The target is the protein required for attachment to host cells from Caballeronia, possibly a single domain of it: MTAITWVLAADSSRARIFETRGLTLDLQQVEDIRNPAVRAADSTDKDRESFARSVAAFLEESRLRHRFDRLRLAVESSFLDVLDEHLSSETRKLVYEKRSNDASSIDTQDARHARR

The starting binder is a nanobody (VHH): DVQLVESGGGLVQPGGSLRLSCAYSGSISSDFPVDWYRQAPGKERELVAGIGGPEYNTADSTNYADSVKGRFTISRDSAKNTVYLQMNSLKPEDTAVYYCNANDIGVEDVGNYWGQGTQVTVSS

The site is a stretch of target strands and adjoining loops. The binder's CDR3 covers a hydrophobic patch of target Val7, Phe18 and Leu27, CDR1 and CDR2 meet target Arg70, Arg72 and Tyr96 through Arg99, and the framework rests on the target's Gly22 to Leu25 loop. Numbering runs sequentially along each chain. All structures and binding effects here are computed, and none is measured. Each variant is built on the incumbent, the best design so far, and compared with it.

Should the binder carry D35E+N103I, its affinity is predicted to fall. No reliable pose emerges. In the incumbent, binder Asp35 forms a salt bridge with target Arg70 and a hydrogen bond with Tyr96, while binder Asn103 hydrogen-bonds to target Arg72. Glutamate may overreach, and isoleucine has no polar side chain to offer, but the two effects cannot be separated.

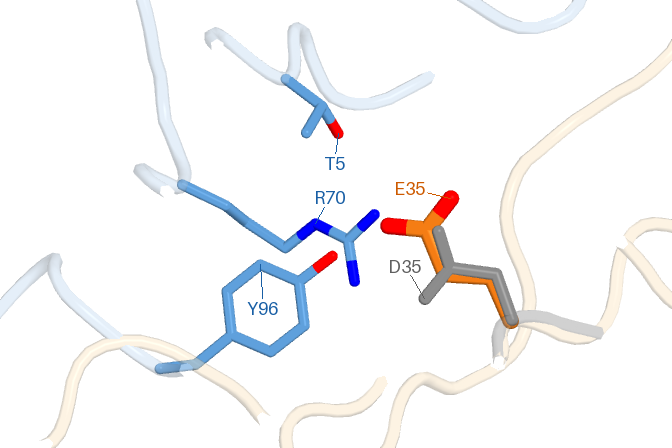
D35E overlaid on the earlier pose near target Thr5, Arg70 and Tyr96, with the old side chain gray, the new one orange and target residues blue. Throughout, dashed lines are the polar contacts of just the one model drawn; only those that persist from model to model count as bonds in the text.

For D31Y+E55D, predicted binding deteriorates. Binder Asp31 in CDR1 only grazes target Glu97, while binder Glu55 in CDR2 lies against target Arg99, close to the like charge of Glu97. Shortening it to aspartate keeps that charge. The variant's pose is uncertain, and the cause remains open.

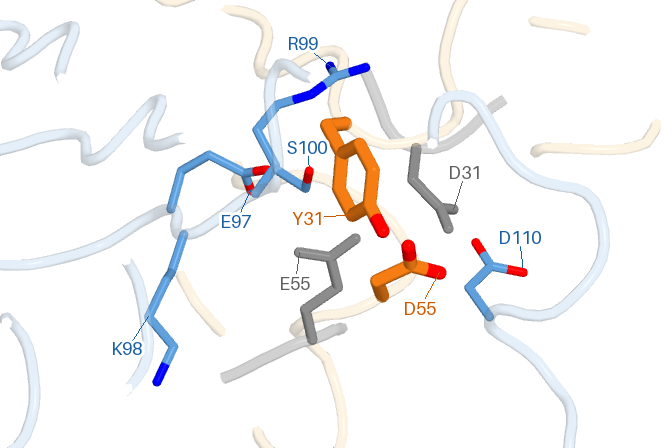
D31Y+E55D overlaid on the earlier pose, with target Glu97, Lys98 and Arg99.

In silico, I51W+G106A should lower affinity sharply. Binder Ile51 in CDR2 just brushes target Tyr96, and Gly106 in CDR3 skims target Ala9, Arg16 and Asn101. Both mutations add bulk and could disturb their loops, though no dependable pose is available to show it.

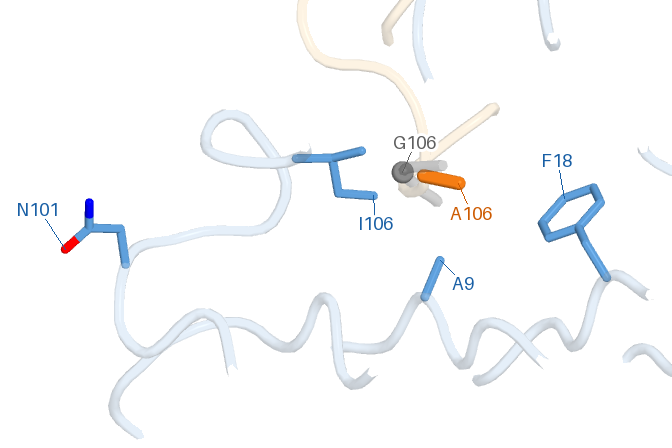
G106A beside target Ala9, Phe18 and Asn101.

With N103G alone, affinity is expected to fall, and the binder cannot be placed with confidence. Glycine removes the CDR3 side chain that packs against target Leu27 and hydrogen-bonds to Arg72. Together with the isoleucine variant, this suggests that a compact polar residue suits this border between hydrophobic and charged surface.

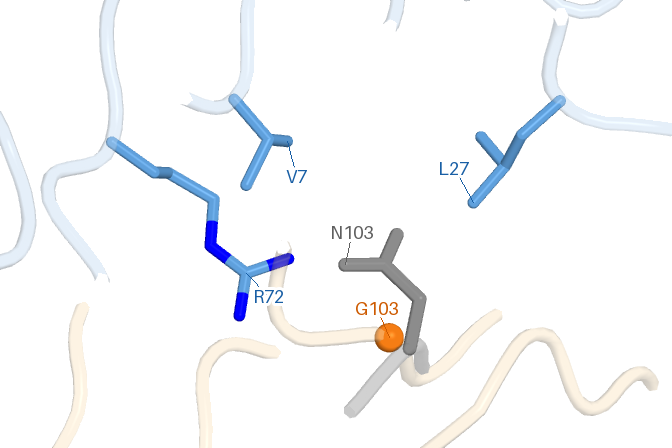
N103G overlaid on the earlier pose, with target Val7, Leu27 and Arg72.

For S29E+P33Y, both in CDR1, modelled binding deteriorates severely. Binder Ser29 has no lasting contact, whereas Pro33 sits against target Arg72 and Glu97. A tyrosine ring may be too large there, but the pose is unresolved and the added glutamate could also contribute.

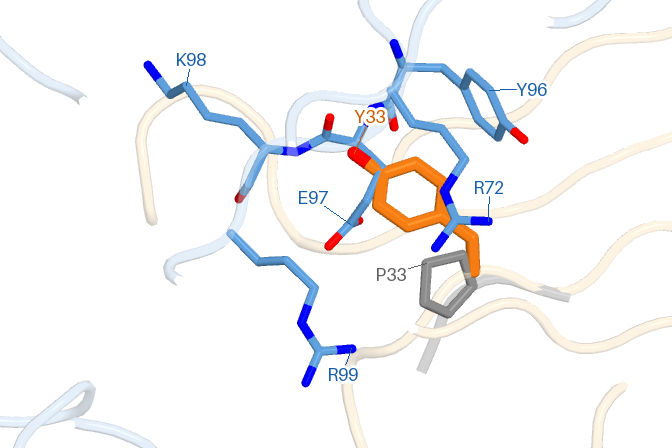
P33Y overlaid on the earlier pose, with target Arg72, Tyr96 and Glu97.

In silico, G50H+G52A should weaken affinity greatly, leaving no credible pose. In CDR2, binder Gly50 lightly touches target Arg70, and Gly52 does the same at target Tyr96 and Glu97. Such light contact may reflect a gap too narrow for side chains.

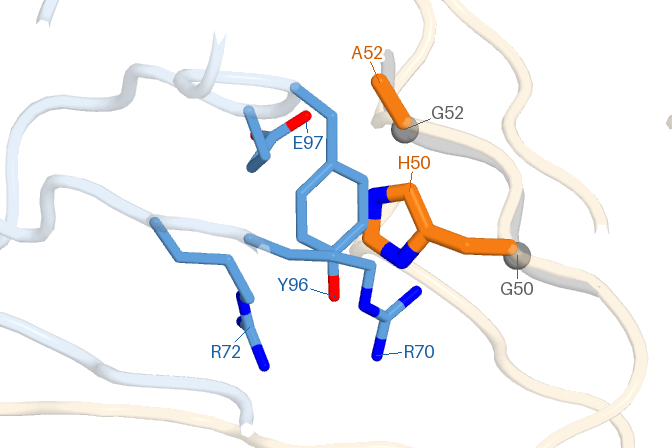
G50H+G52A overlaid on the earlier pose, with target Arg70, Tyr96 and Glu97.

Should the binder carry F32R+V107I, its affinity is predicted to rise, and this variant becomes the incumbent. The pose shifts. Binder Ile107 in CDR3 keeps valine's contact with target Ala10 and its backbone hydrogen bond to Arg16, while the extra carbon accompanies new packing on Ala9, Asp11 and Arg14. Binder Arg32 in CDR1 packs against target Arg99 despite their like charges, where phenylalanine hardly reached. Fuller packing is a plausible explanation, but neither mutation is tested alone.

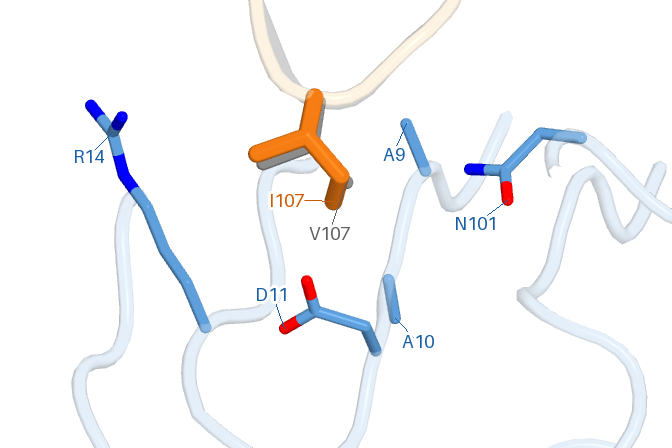
V107I among target Ala9, Ala10, Asp11 and Arg14.

For G52H, predicted binding deteriorates steeply, with no trustworthy pose. This single mutation puts a ring where the binder's glycine skims target Tyr96 and Glu97. It may crowd that segment and disturb the backbone hydrogen bond between neighboring binder Gly53 and target Glu97.

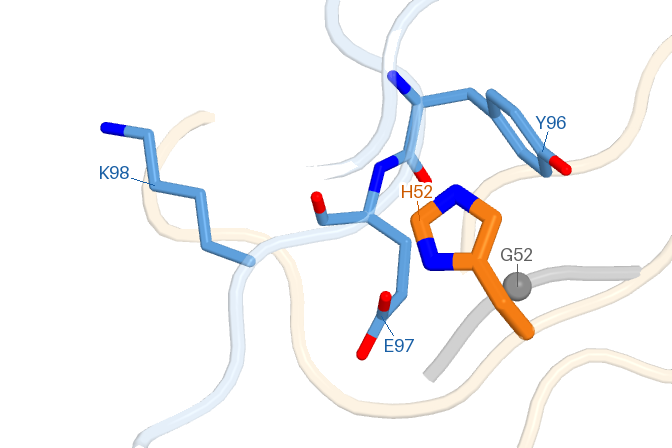
G52H overlaid on the earlier pose, with target Tyr96, Glu97 and Lys98.

In silico, P33V+Y56R should lower affinity. Binder Val33 contacts target Arg72 and Glu97 as proline does. Binder Tyr56 in CDR2 has no stable partner in the incumbent, and Arg56 finds a salt bridge with target Asp81. In the framework, binder Arg45 gains a backbone hydrogen bond to target Thr2, while Asn63 loses its packing on target Arg70. These contacts do not clearly account for the decline.

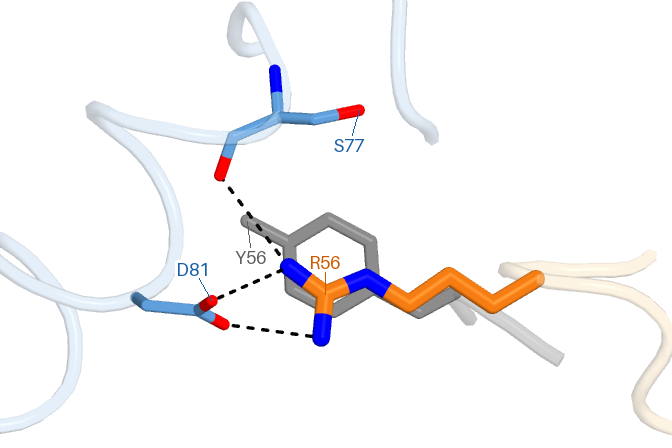
Y56R near target Ser77 and Asp81, with the old binder overlaid on the new pose.

With E55Q+I107F, affinity is expected to hold roughly steady, so the incumbent stays. The pose moves. Binder Glu55 only grazes target Lys98, whereas neutral Gln55 lies along target Val95 to Lys98 and hydrogen-bonds to that backbone. Binder Phe107 leaves the isoleucine's site for target Ala74 and Arg99, with a backbone hydrogen bond to Gln109. Binder Tyr56 picks up target Asp84 and Arg92, but framework packing on target Gly22, Leu23 and Arg70 is lost. Gains and losses appear to cancel.

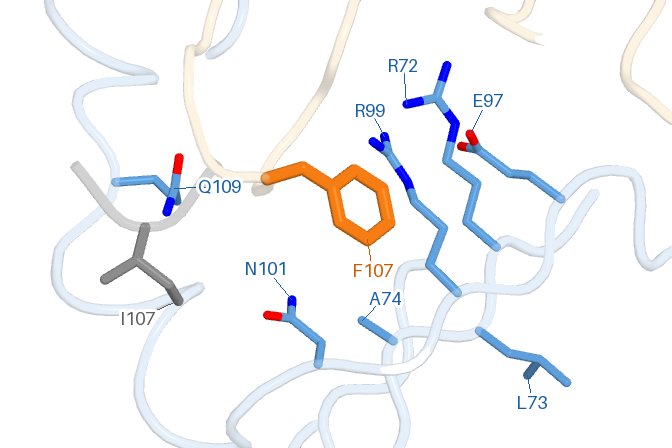
I107F near target Ala74, Arg99 and Gln109, with the old binder overlaid on the new pose.

For G52A+Y56G, computed binding deteriorates markedly, and the pose is undetermined. Binder Tyr56 has no steady contact to lose, although glycine could loosen CDR2. Alanine again adds a methyl group beside target Tyr96 and Glu97, consistent with a lack of room at binder position 52.

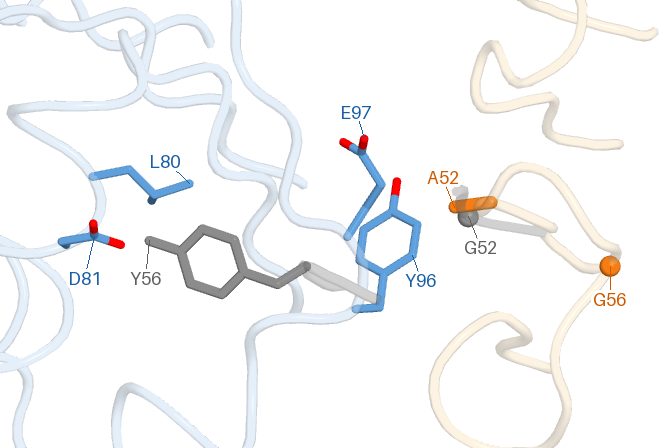
G52A+Y56G overlaid on the earlier pose, with target Leu80, Asp81, Tyr96 and Glu97.

In silico, G50A should cut affinity drastically. One methyl group at this binder position, next to target Arg70, is enough to leave no convincing pose. As with histidine there, the likely problem is crowding, or a backbone shape that needs glycine.

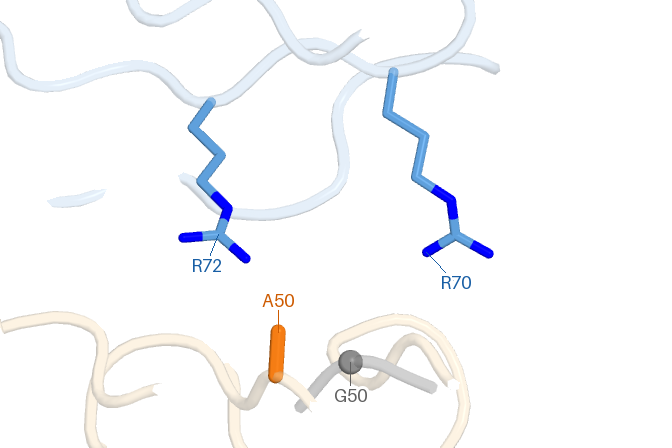
G50A beside target Arg70 and Arg72.

Should the binder carry R32K+D35E, its affinity is predicted to fall a long way. Both mutations preserve charge but alter shape, one at binder Arg32's contact with target Arg99, the other at binder Asp35's salt bridge with target Arg70. The variant has no settled pose. Glu35 again accompanies a loss, which casts suspicion on it without isolating it.

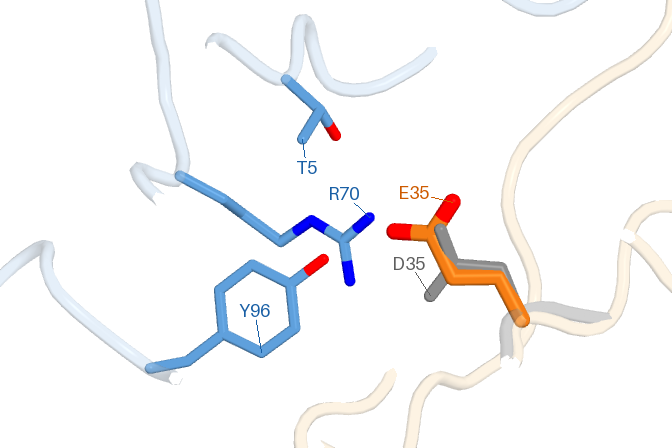
D35E overlaid on the earlier pose, with target Thr5, Arg70 and Tyr96.

For S27R+G52S, modelled binding deteriorates heavily, again without a reliable pose. Binder Ser27 in CDR1 hydrogen-bonds to target Arg112, so arginine would bring like charges together. Serine also replaces the binder glycine beside target Tyr96 and Glu97. Either mutation could be responsible.

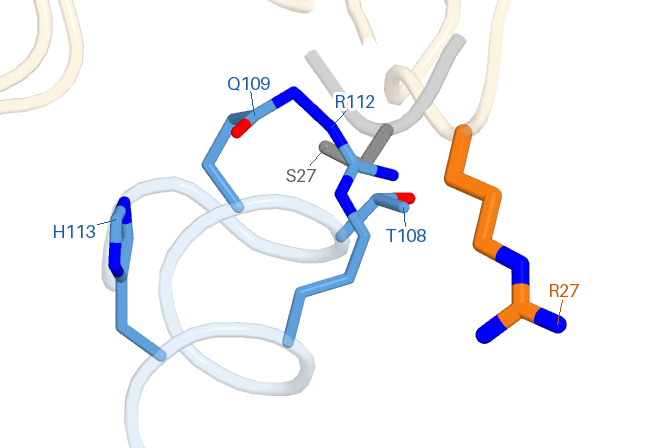
S27R near target Gln109, Arg112 and His113.

In silico, D109Y+G111S should raise affinity, and both CDR3 mutations are carried forward. Binder Asp109 packs against target His113, whereas Tyr109 merely brushes target Arg16. Binder position 111 has no steady contact before or after. Binder Val110 gains packing on target Leu27, and Arg45 loses its contact with target Gly22. The benefit may be indirect, through the shape of CDR3, since the mutated residues' own contacts do not explain it.

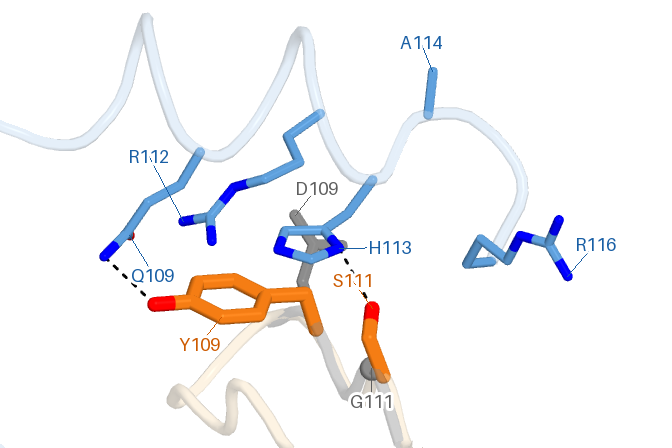
D109Y+G111S near target Arg112, His113 and Arg116.

With P33G, affinity is predicted to rise, and the mutation is kept. Where binder Pro33 packs against target Arg72 and Glu97, glycine forms backbone hydrogen bonds with both. Removing the ring frees a backbone NH and probably allows a closer approach, which bulkier valine and tyrosine would hinder. Binder Tyr56 gains packing on target Leu80, Ile105 a backbone hydrogen bond to target Arg99, and Glu108 a salt bridge with target Arg14. Binder Asp31 gives up its backbone hydrogen bond to target Arg99.

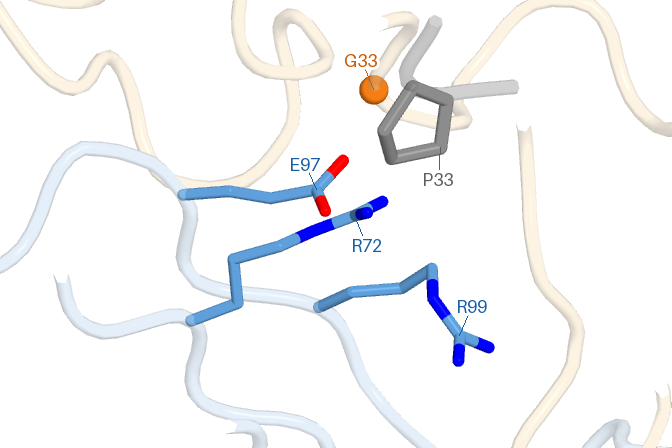
P33G beside target Arg72, Glu97 and Arg99.

The best design overall carries F32R+P33G+V107I+D109Y+G111S. It is predicted to bind far better than the start, with a confidently modelled interface: DVQLVESGGGLVQPGGSLRLSCAYSGSISSDRGVDWYRQAPGKERELVAGIGGPEYNTADSTNYADSVKGRFTISRDSAKNTVYLQMNSLKPEDTAVYYCNANDIGIEYVSNYWGQGTQVTVSS

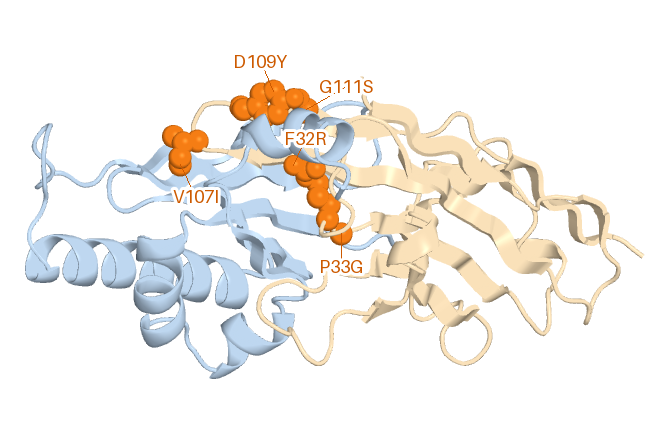
The final complex, with the target pale blue, the binder pale orange and the side chains that differ from the start as orange spheres.

For this target, the predictions favor a close backbone approach to Arg70, Arg72, Tyr96 and Glu97, with glycine at binder positions 33, 50 and 52. Each has support from a single mutation, and every variant with a side chain at 50 or 52 fares far worse. They also favor keeping binder Asp35 paired with target Arg70, and Asn103 beside target Leu27.

In CDR3, the favored design puts aliphatic side chains on the target's hydrophobic patch: binder Ile105 on Val7, Phe18 and Leu27, and Val110 on Phe18 and Leu27. Binder Ile107 packs near target Ala10, and Glu108 pairs with target Arg14. Binder Tyr37, Leu47, Asn112 and Trp114 add support at the target's N-terminus and its Gly22 to Leu27 loop, though they remain untested. Binder Arg32, Ile107, Tyr109 and Ser111 are supported only as members of pairs.

The predictions argue against bulk at binder positions 33, 50 and 52, against treating charge-preserving swaps as harmless, and against valuing a new salt bridge or hydrogen bond without checking what is lost elsewhere.